# An antibody Fv against a helical face of Acinetobacter FliJ

A tyrosine lies amid the helical site studied here on the flagellar protein FliJ of Acinetobacter, where both chains of an antibody Fv converge on it. All structures and binding effects described come from computational prediction, not laboratory measurement.

Target sequence: MIITSNLKKRKEMMKILEYQYMTLKLEVGDLKEKKQKADFKQQQDEYKYLNLLANFSEFKKRYGLILDNHIYEENFILINKKYNDYIESKKTCIALQELLQQRLDALVIHKRKVDHLKDSIKKDELNILFENI

Starting Fv: VH: DVQLQESGPSLVKPSQTLSLTCSVTGDSISSEFWSWIRKFPGNRLEYMGYVISFVGPSYNPSLKSRISITRDTSKNQYYLDLNSVTTEDTATYYCANDPPIYWGQGTLVTVSA VL: DIVLTQSPATLSVTPGNSVSLSCRASQSVSSRLHWYQQKSHESPRLLIKAATTLDSGIPSRFSGSGSGTDFTLSINSVETEDFGMYFCQQNYEQPLTFGGGTKLEIK

Predicted complex (target, then binder):
């Protein structure tokens, strides 16, 4: 009686853990999608920054840098904007990777809990079967 | 909603300058990269270059002596000028942002005597 | 210039079958390789960005794989609207370059 009552409670807990495991898998999938989108944005921002920086370097070689020239000032402001965009998109990618790894680690731990409870249930079901022989 | 629309002549004679306009609506062109790409008969695509600022045009080296990409922020337009054209310049010309994600409809330009 | 070599040049397929299109770069482009579809009389349509990521609104039967120099576009269960030209394109260095294309046609 006590083993069969505990077994019912463990089977109910198993349903809860399996639901939580499925929920966590969906969250991992969502983070993977967000990470992919962030990675593409980071690639675009890096491309724009590096190309603009290369053009500024070539311009400086060809004409020299004149700090008070409004043309140079406009391009300097634009370079800073593209640098900031690049840095922010890079920070976003790093943050999402850290969140994704955290959730992947939690998924492994949760899978272990589900498997352990499942083995515990099967062990006691087998023992009950042998006692009835 | 960013939209790009090419305009200009569909027929140009050899040795003349091919001149196209891209009209951009739904966003300002003043701080972004804008490009021209062409597709030859036989489905070969060629990236021609981009413009962003007074410093900014970068051209495919294959076109460097013949190409000019300029912009007019007050009209929200940018332009392609390709000098000394030959029949080999017959292609469909596209304007696009850079790297290209949003493309215009394309305009066929035929170079023929 | 980074040369992108696509193969095969033409691929004939019966609708419902699966296909793979190859793009090989002359040097590493990391994951900065993108795939476009172009149907007759249309502008190129971005399918796959950064080698593996589907663009918004692209059916899940499309997928991309690879990094560095060897890239693959896969279409699981080709549909009649999938026939047309497919191009790869790299953003790793200037000038941006496109592959020569693969024509996907009905068998």
């Amino acid at each position: 009686m006590i083993i069969t009552s505990n077994l019912k409670k463990r089977k109910e807990m198993m349903k809860i853990l399996e639901y939580q495991y499925m929920t966590l898998k969906l969250e991992v999938g969502d983070l993977k999608e967000k990470k992919q989108k962030a990675d593409f944005k980071q690639q675009q921002d890096e491309y724009k920054y590096l190309n603009l920086l290369a053009n500024f370097s070539e311009f400086k070689k060809r004409y020299g840098l004149i700090l008070d020239n409004h043309i140079y000032e406009e391009n300097f402001i634009l370079i800073n904007k593209k640098y900031n965009d690049y840095i922010e998109s890079k920070k976003t990618c790093i943050a999402l990777q850290e969140l994704l790894q955290q959730r992947l680690d939690a998924l492994v731990i949760h899978k272990r809990k589900v498997d352990h409870l499942k083995d515990s249930i099967k062990k006691d079901e087998l023992n009950i079967l042998f006692e009835n022989i | 909603d960013v939209q790009l629309q090419e305009s200009g002549p569909s027929l140009v004679k050899p040795s003349q300058t091919l001149s196209l306009t891209c009209s951009v609506t739904g966003d300002s062109i003043s701080s972004e990269f804008w490009s021209w790409i062409r597709k030859f008969p036989g489905n070969r695509l060629e990236y021609m270059g981009y413009v962003i600022s007074f410093v900014g045009p970068s051209y495919n080296p294959s076109l460097k002596s013949r190409i000019s990409i300029t912009r007019d922020t007050s009209k929200n337009q940018y332009y392609l000028d390709l000098n000394s054209v030959t029949t080999e310049d017959t292609a469909t010309y596209y304007c696009a942002n850079d790297p290209p994600i949003y493309w215009g409809q394309g305009t066929l330009v035929t170079v023929s005597a | 210039d980074i040369v992108l070599t696509q193969s095969p040049a033409t691929l004939s397929v019966t609708p419902g079958n699966s296909v793979s299109l190859s793009c090989r770069a002359s040097q590493s482009v990391s994951s900065r390789l993108h795939w476009y579809q172009q149907k007759s009389h249309e502008s190129p349509r971005l399918l796959i960005k950064a080698a593996t990521t589907l663009d918004s609104g692209i059916p899940s039967r499309f997928s991309g794989s690879g990094s560095g120099t060897d890239f693959t576009l896969s279409i699981n269960s080709v549909e009649t609207e999938d026939f047309g030209m497919y191009f790869c394109q790299q953003n790793y260095e200037q000038p941006l370059t496109f592959g020569g294309g693969t024509k996907l046609e009905i068998k």

Numbering is sequential along each chain. The prefixes H: and L: mark the binder's heavy and light chains, and unprefixed residues belong to the target. Each mutant is built on and compared with the current lead, initially the starting Fv.

## 1. H:F54L/L:K49V

H:F54 in CDR-H2 packs against I71, and the framework residue L:K49 lies against F40. This variant is predicted to be a much weaker binder than the current lead and is dropped. It has no reliable pose, so new contacts are unknown. Both replacements are smaller and may leave hydrophobic target surface uncovered.

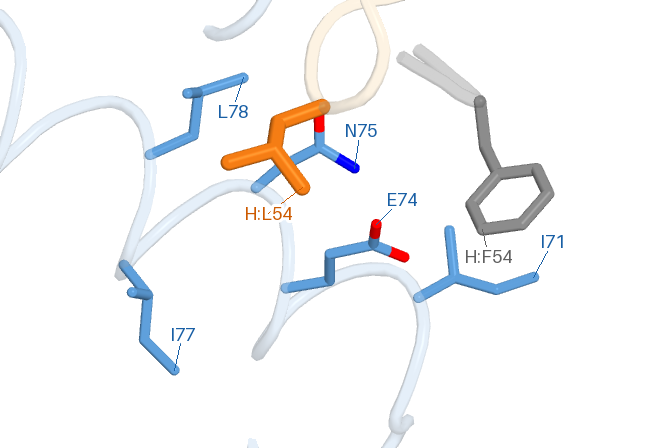
H:F54L overlaid on the lead's pose near I71, N75 and L78, with the old side chain gray, the new one orange and target residues blue. These views use one predicted model apiece and draw its polar contacts as dashes; the text goes by what most predictions agree on, which may be fewer bonds.

## 2. H:F54E/L:S31D

H:F54 covers I71, while L:S31 in CDR-L1 hydrogen-bonds to Q43. Predicted binding moves sharply downward, and the lead stands. The model cannot place this mutant with confidence. A carboxylate is plausibly a poor partner for isoleucine, particularly with E74 nearby.

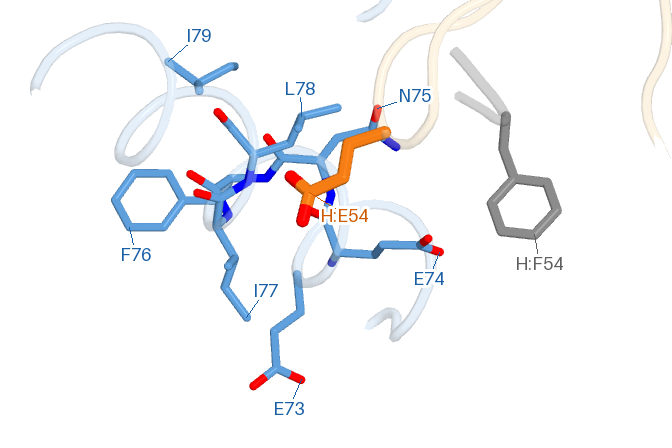
H:F54E overlaid on the lead's pose near E74, N75 and L78.

## 3. H:F33Y/H:Y50Q/H:D98Y/H:P99D

H:F33 packs on K48 and L52, and H:Y50 rests on N51 and hydrogen-bonds to N55. In CDR-H3, H:D98 and H:P99 lie against Y47, the aspartate also hydrogen-bonding to it. Introducing these replacements is expected to lower binding greatly, so none is kept. No dependable pose emerges, perhaps because so much of the central interface changes at once.

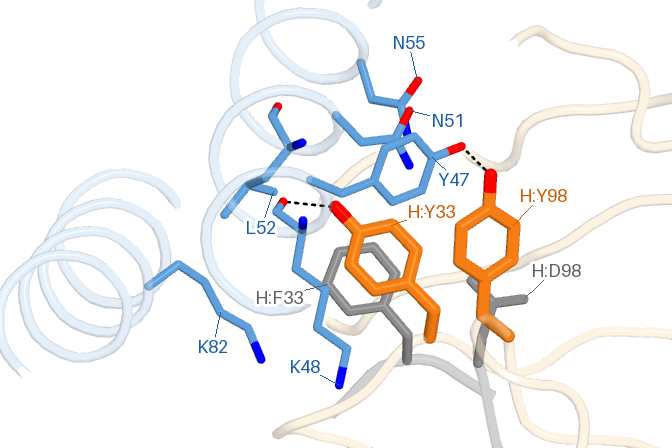
H:F33Y and H:D98Y with Y47, K48, N51 and L52.

## 4. H:S53T/H:D98G/H:P99A/L:R32K

H:S53 hydrogen-bonds to N75, H:D98 and H:P99 flank Y47, and L:R32 packs on Q43 while forming a salt bridge with E46. The prediction is that this set weakens binding severely, and it is discarded. The binding geometry is uncertain. Glycine and alanine could both expose Y47 and loosen CDR-H3, whereas the other replacements are chemically milder.

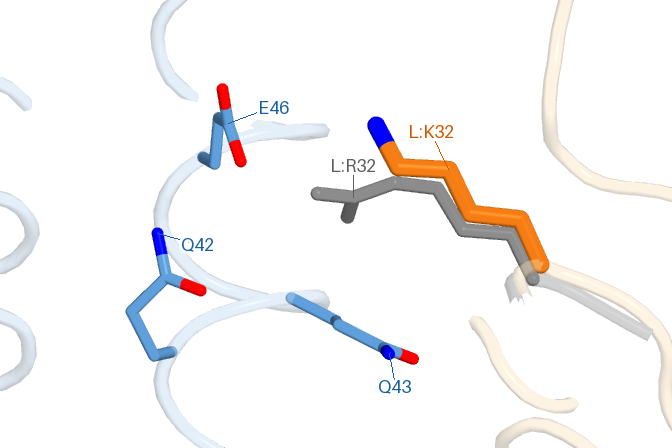
L:R32K overlaid on the lead's pose beside Q42, Q43 and E46.

## 5. H:F54L/H:P57T

Within CDR-H2, H:F54 touches I71 and H:P57 makes no persistent target contact. Modelled binding improves after these replacements, and the mutant becomes the current lead.

H:L54 still packs on I71. H:T57 forms a backbone hydrogen bond to N55, and H:Y50 gains packing on that asparagine. The H:S53 bond to N75 and the H:G56 backbone bond to N55 are lost. Replacing proline frees a backbone NH and relaxes the loop, which may let it settle better around N55. Since H:F54L also appears in mutant 1, leucine does not ensure a gain, although neither replacement is tested alone.

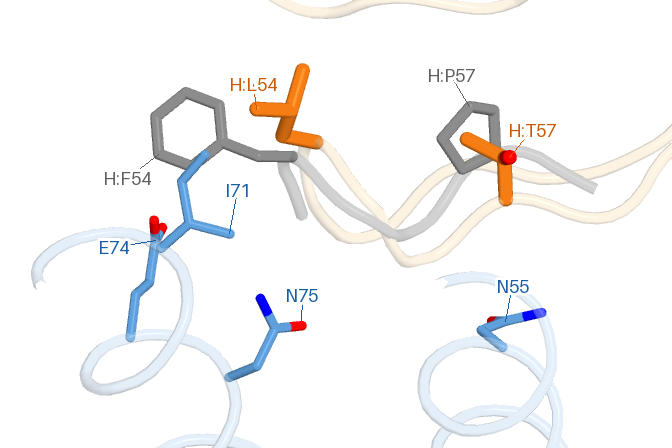
H:F54L and H:P57T with N55, I71, E74 and N75.

## 6. H:E32D/H:S58R/L:N91E/L:L96V

H:E32 in CDR-H1 forms salt bridges with K48 and K82, and H:S58 grazes N55. In CDR-L3, L:N91 and L:L96 pack on Y47. With these replacements, predicted association deteriorates markedly, and the lead is retained.

H:D32 keeps both salt bridges, H:R58 only skims the helix around N55, and L:E91 stays on Y47 while adding a hydrogen bond to Q44. However, L:V96 scarcely reaches Y47, and H:D98 loses its packing there. A looser enclosure of the tyrosine may outweigh the added polar contact.

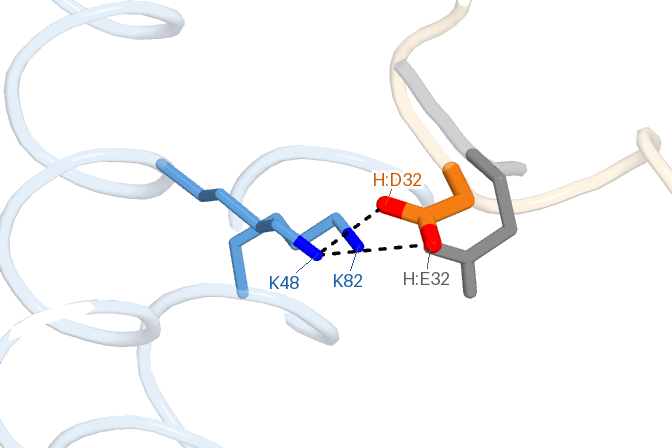
H:E32D with K48 and K82.

## 7. H:Y50T/H:V55L/L:K49F/L:Q94L

H:Y50 packs against and hydrogen-bonds to both N51 and N55. H:V55 contacts F59 and N75, L:K49 touches F40, and L:Q94 hydrogen-bonds to Y47 and N51. This variant is computed to be a far weaker binder than the current lead and is set aside. Its placement is unresolved. Threonine probably lacks the tyrosine's reach, and leucine cannot reproduce the glutamine's hydrogen bonds.

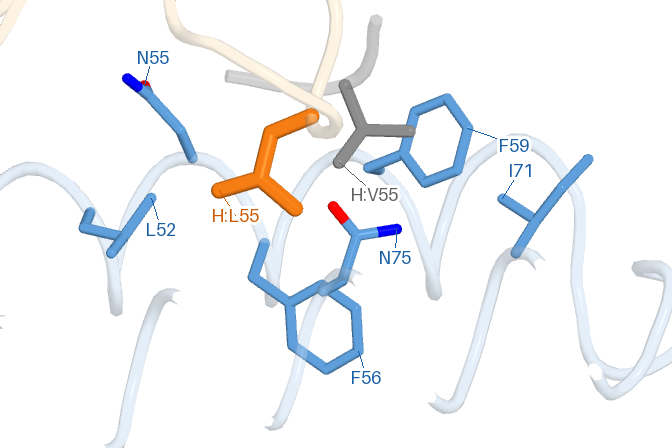
H:V55L among L52, F56, F59 and N75.

## 8. H:T57P/L:L96M

The H:T57 backbone bonds to N55, and L:L96 sits against Y47. The predicted direction of binding is steeply downward, so the lead keeps both residues. No credible pose results. Restoring proline may undo the loop adjustment of mutant 5, though methionine could also fit Y47 poorly. As in mutant 1, H:L54 is here paired with H:P57, which makes that earlier loss hard to pin on L:K49V.

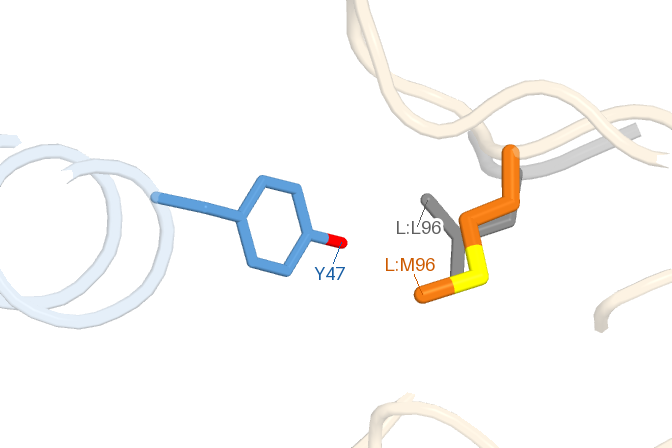
L:L96M beside Y47.

## 9. H:E32A/H:F33I/H:Y50N/H:D98S

H:E32 pairs with K48 and K82, H:F33 packs on K48, H:Y50 engages N51 and N55, and H:D98 bonds to Y47. Introducing this set is predicted to lower binding substantially, and it is not adopted. The model finds no convincing arrangement. Removing acidic groups and aromatic rings together probably sacrifices both charge pairing and surface coverage.

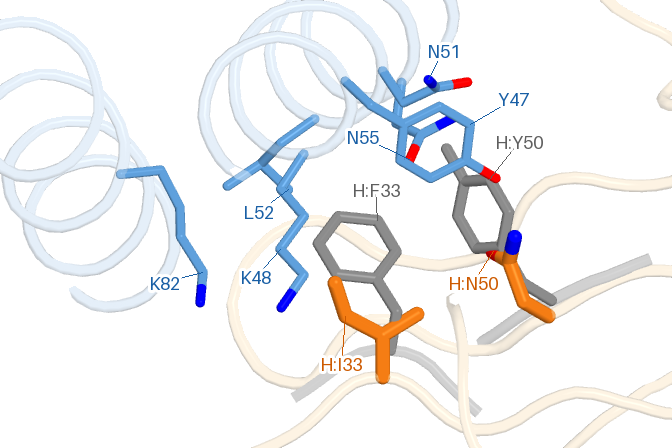
H:Y50N and H:F33I overlaid on the lead's pose near K48, N51, L52 and N55.

## 10. H:S31N/H:D98N/L:N91D/L:Q94N

H:S31 makes a backbone hydrogen bond to K82. H:D98, L:N91 and L:Q94 all contact Y47, and the glutamine also reaches N51. The model suggests that these replacements weaken binding greatly, leaving the lead unchanged. No trustworthy pose explains the loss. Although each change looks conservative, moving a charge and shortening an amide side chain could upset the hydrogen bonding around Y47.

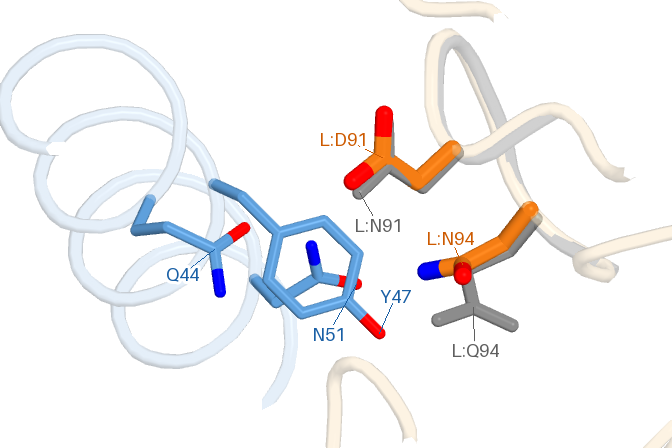
L:Q94N and L:N91D overlaid on the lead's pose near Q44, Y47 and N51.

## 11. H:E32D/H:S53M

H:E32 bridges K48 and K82, while H:S53 lightly brushes N75 and L78. Computed binding deteriorates sharply, and the pair is rejected.

H:D32 pairs only with K48, H:M53 finds no lasting contact, and H:F33 gains packing on N51 and L52. The shorter acid may span the lysines less readily. It reaches both in mutant 6, however, so length alone does not explain the result.

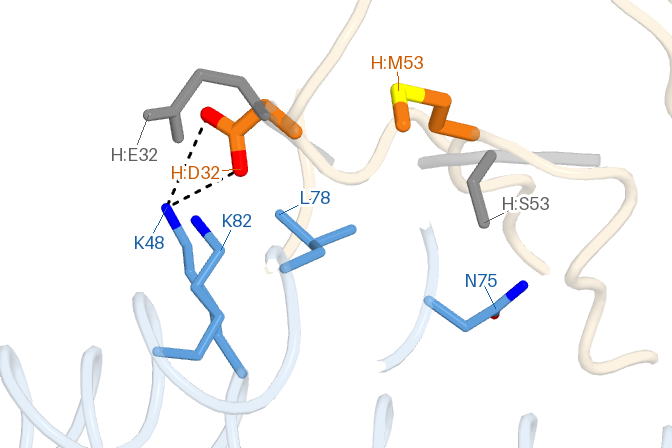
H:E32D and H:S53M with K48, N75, L78 and K82.

## 12. H:G56E/L:A50N

H:G56 makes glancing contact with L52 and N55, as does L:A50 in CDR-L2 with F40 and Q43. With these replacements, modelled association falls off strongly, and neither is carried forward. The complex is poorly defined. These small residues may leave little room for larger polar groups beside hydrophobic target side chains.

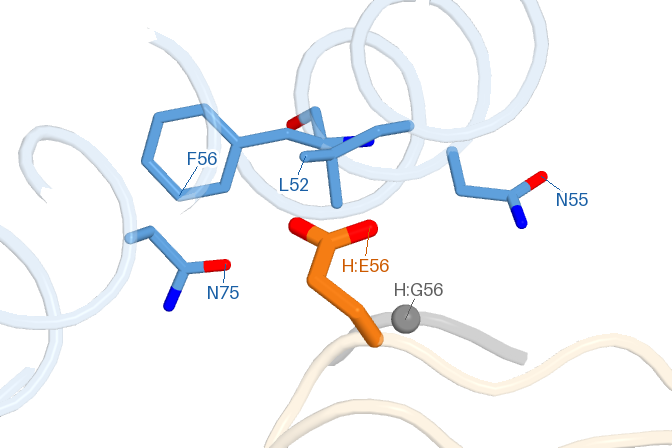
H:G56E near L52, N55, F56 and N75.

## 13. H:G56A/H:P99L

H:G56 lies close to L52 and N55, and H:P99 packs on Q44 and Y47. This variant is expected to bind much more weakly than the current lead, which stays in place. It cannot be positioned reliably. Glycine permits unusual backbone angles and proline restricts them, so either replacement might distort its loop.

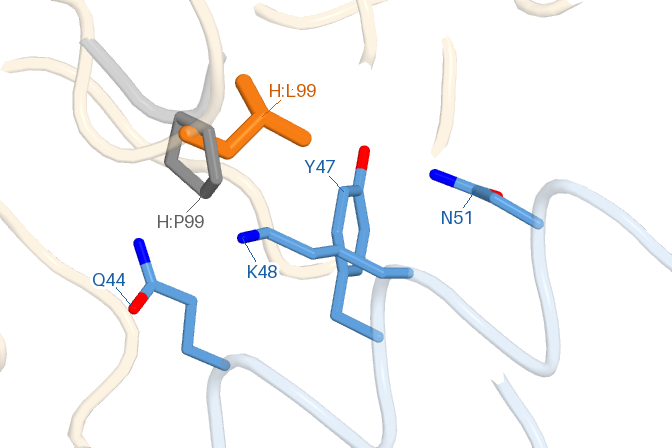
H:P99L with Q44, Y47, K48 and N51.

## 14. L:S31D/L:H34S/L:T53I/L:Q94P

L:S31 bonds to Q43, L:H34 packs on F40, L:T53 just touches Q36, and L:Q94 bonds to Y47 and N51. Predicted binding shifts far downward, and the set is dropped. No clear binding mode appears. Serine probably covers less of F40 than a ring does, and proline lacks the glutamine's hydrogen-bonding amide.

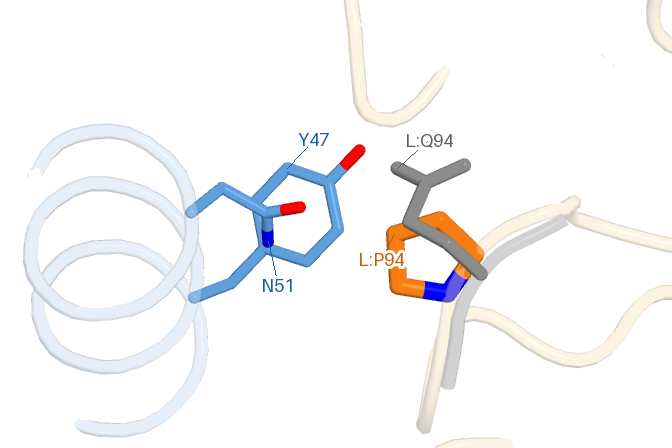
L:Q94P overlaid on the lead's pose beside Y47 and N51.

## 15. H:V55A/H:P99E

H:V55 rests against F59 and N75, and H:P99 against Q44 and Y47. Introducing these replacements is predicted to lower binding considerably, so the lead continues. The pose is again uncertain. Alanine may leave a gap beside F59, while glutamate would put a charge where a compact nonpolar ring meets Y47.

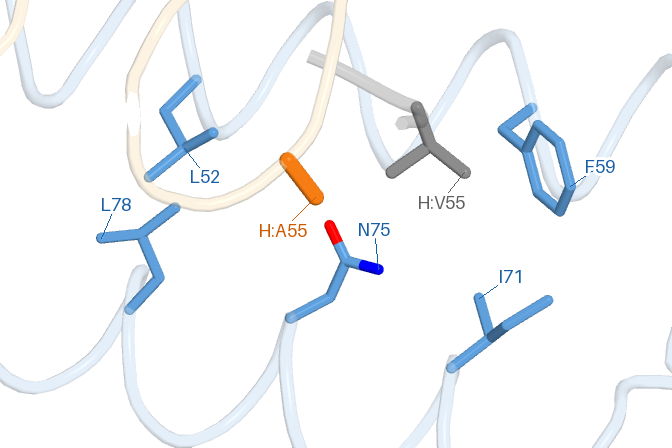
H:V55A overlaid on the lead's pose among L52, F59, I71, N75 and L78.

## 16. H:S31N/H:S58T/L:H34F/L:N91Y

H:S31 bonds through its backbone to K82, H:S58 grazes N55, L:H34 packs on F40, and L:N91 packs on Y47. The prediction is that this combination strengthens binding, and it becomes the current lead.

H:N31 keeps the K82 bond and adds packing on L78 and K81. H:T58 hydrogen-bonds to N55, and H:V55 gains contact with F56. L:F34 maintains the F40 contact with a less polar ring, while L:Y91 trades Y47 for packing and a hydrogen bond with Q43. Broader coverage across both chains probably accounts for the gain, but no single replacement can be credited. H:S31N also occurs in mutant 10, so the accompanying changes matter.

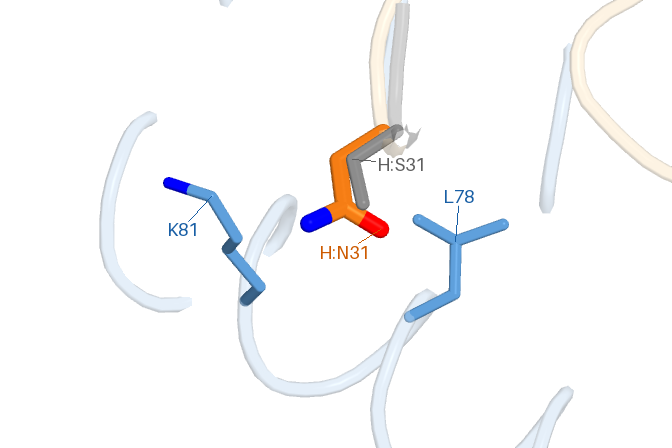
H:S31N beside L78 and K81.

## The final design and what the site favors

Mutant 16 is the best design overall. It carries H:S31N/H:F54L/H:P57T/H:S58T/L:H34F/L:N91Y and is predicted to bind far better than the starting Fv, with moderate confidence in the modelled interface.

Final Fv: VH: DVQLQESGPSLVKPSQTLSLTCSVTGDSISNEFWSWIRKFPGNRLEYMGYVISLVGTTYNPSLKSRISITRDTSKNQYYLDLNSVTTEDTATYYCANDPPIYWGQGTLVTVSA VL: DIVLTQSPATLSVTPGNSVSLSCRASQSVSSRLFWYQQKSHESPRLLIKAATTLDSGIPSRFSGSGSGTDFTLSINSVETEDFGMYFCQQYYEQPLTFGGGTKLEIK

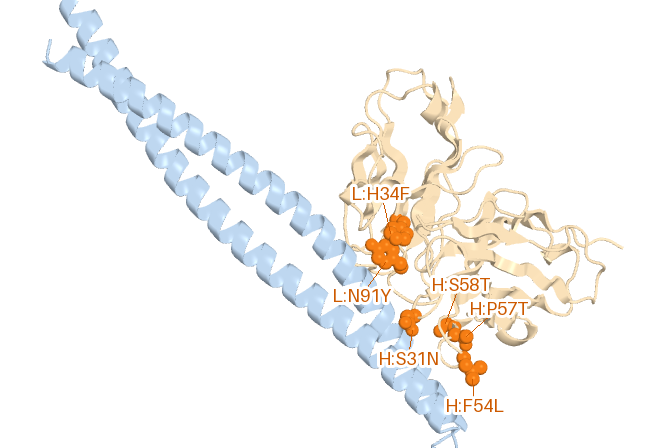
The final complex, with the target pale blue, the binder pale orange and side chains that differ from the start as orange spheres.

The predictions favor enclosing Y47 with nonpolar packing from H:P99 and L:L96 and hydrogen bonds from H:D98 and L:Q94. Further along the helix, N51 and N55 suit the ring of H:Y50, with N55 also bonding to its hydroxyl, the H:T57 backbone and H:T58. Charged residues are matched by H:E32 at K48 and K82 and by L:R32 at E46, while L:S31 and L:Y91 offer polar groups to Q43.

Elsewhere the models favor close packing: L:F34, L:K49 and H:I101 on F40, H:F33 on K48, H:V55 on F56 and F59, and H:I52 with H:N31 on L78.

Because replacements are always combined, the cautions are inferences. The predictions disfavor disturbing H:Y50, H:D98, H:P99, L:Q94 or L:L96, shortening H:E32, enlarging H:G56, and placing new charges against hydrophobic surface. They favor preserving this core while freeing the CDR-H2 backbone and extending contact around it.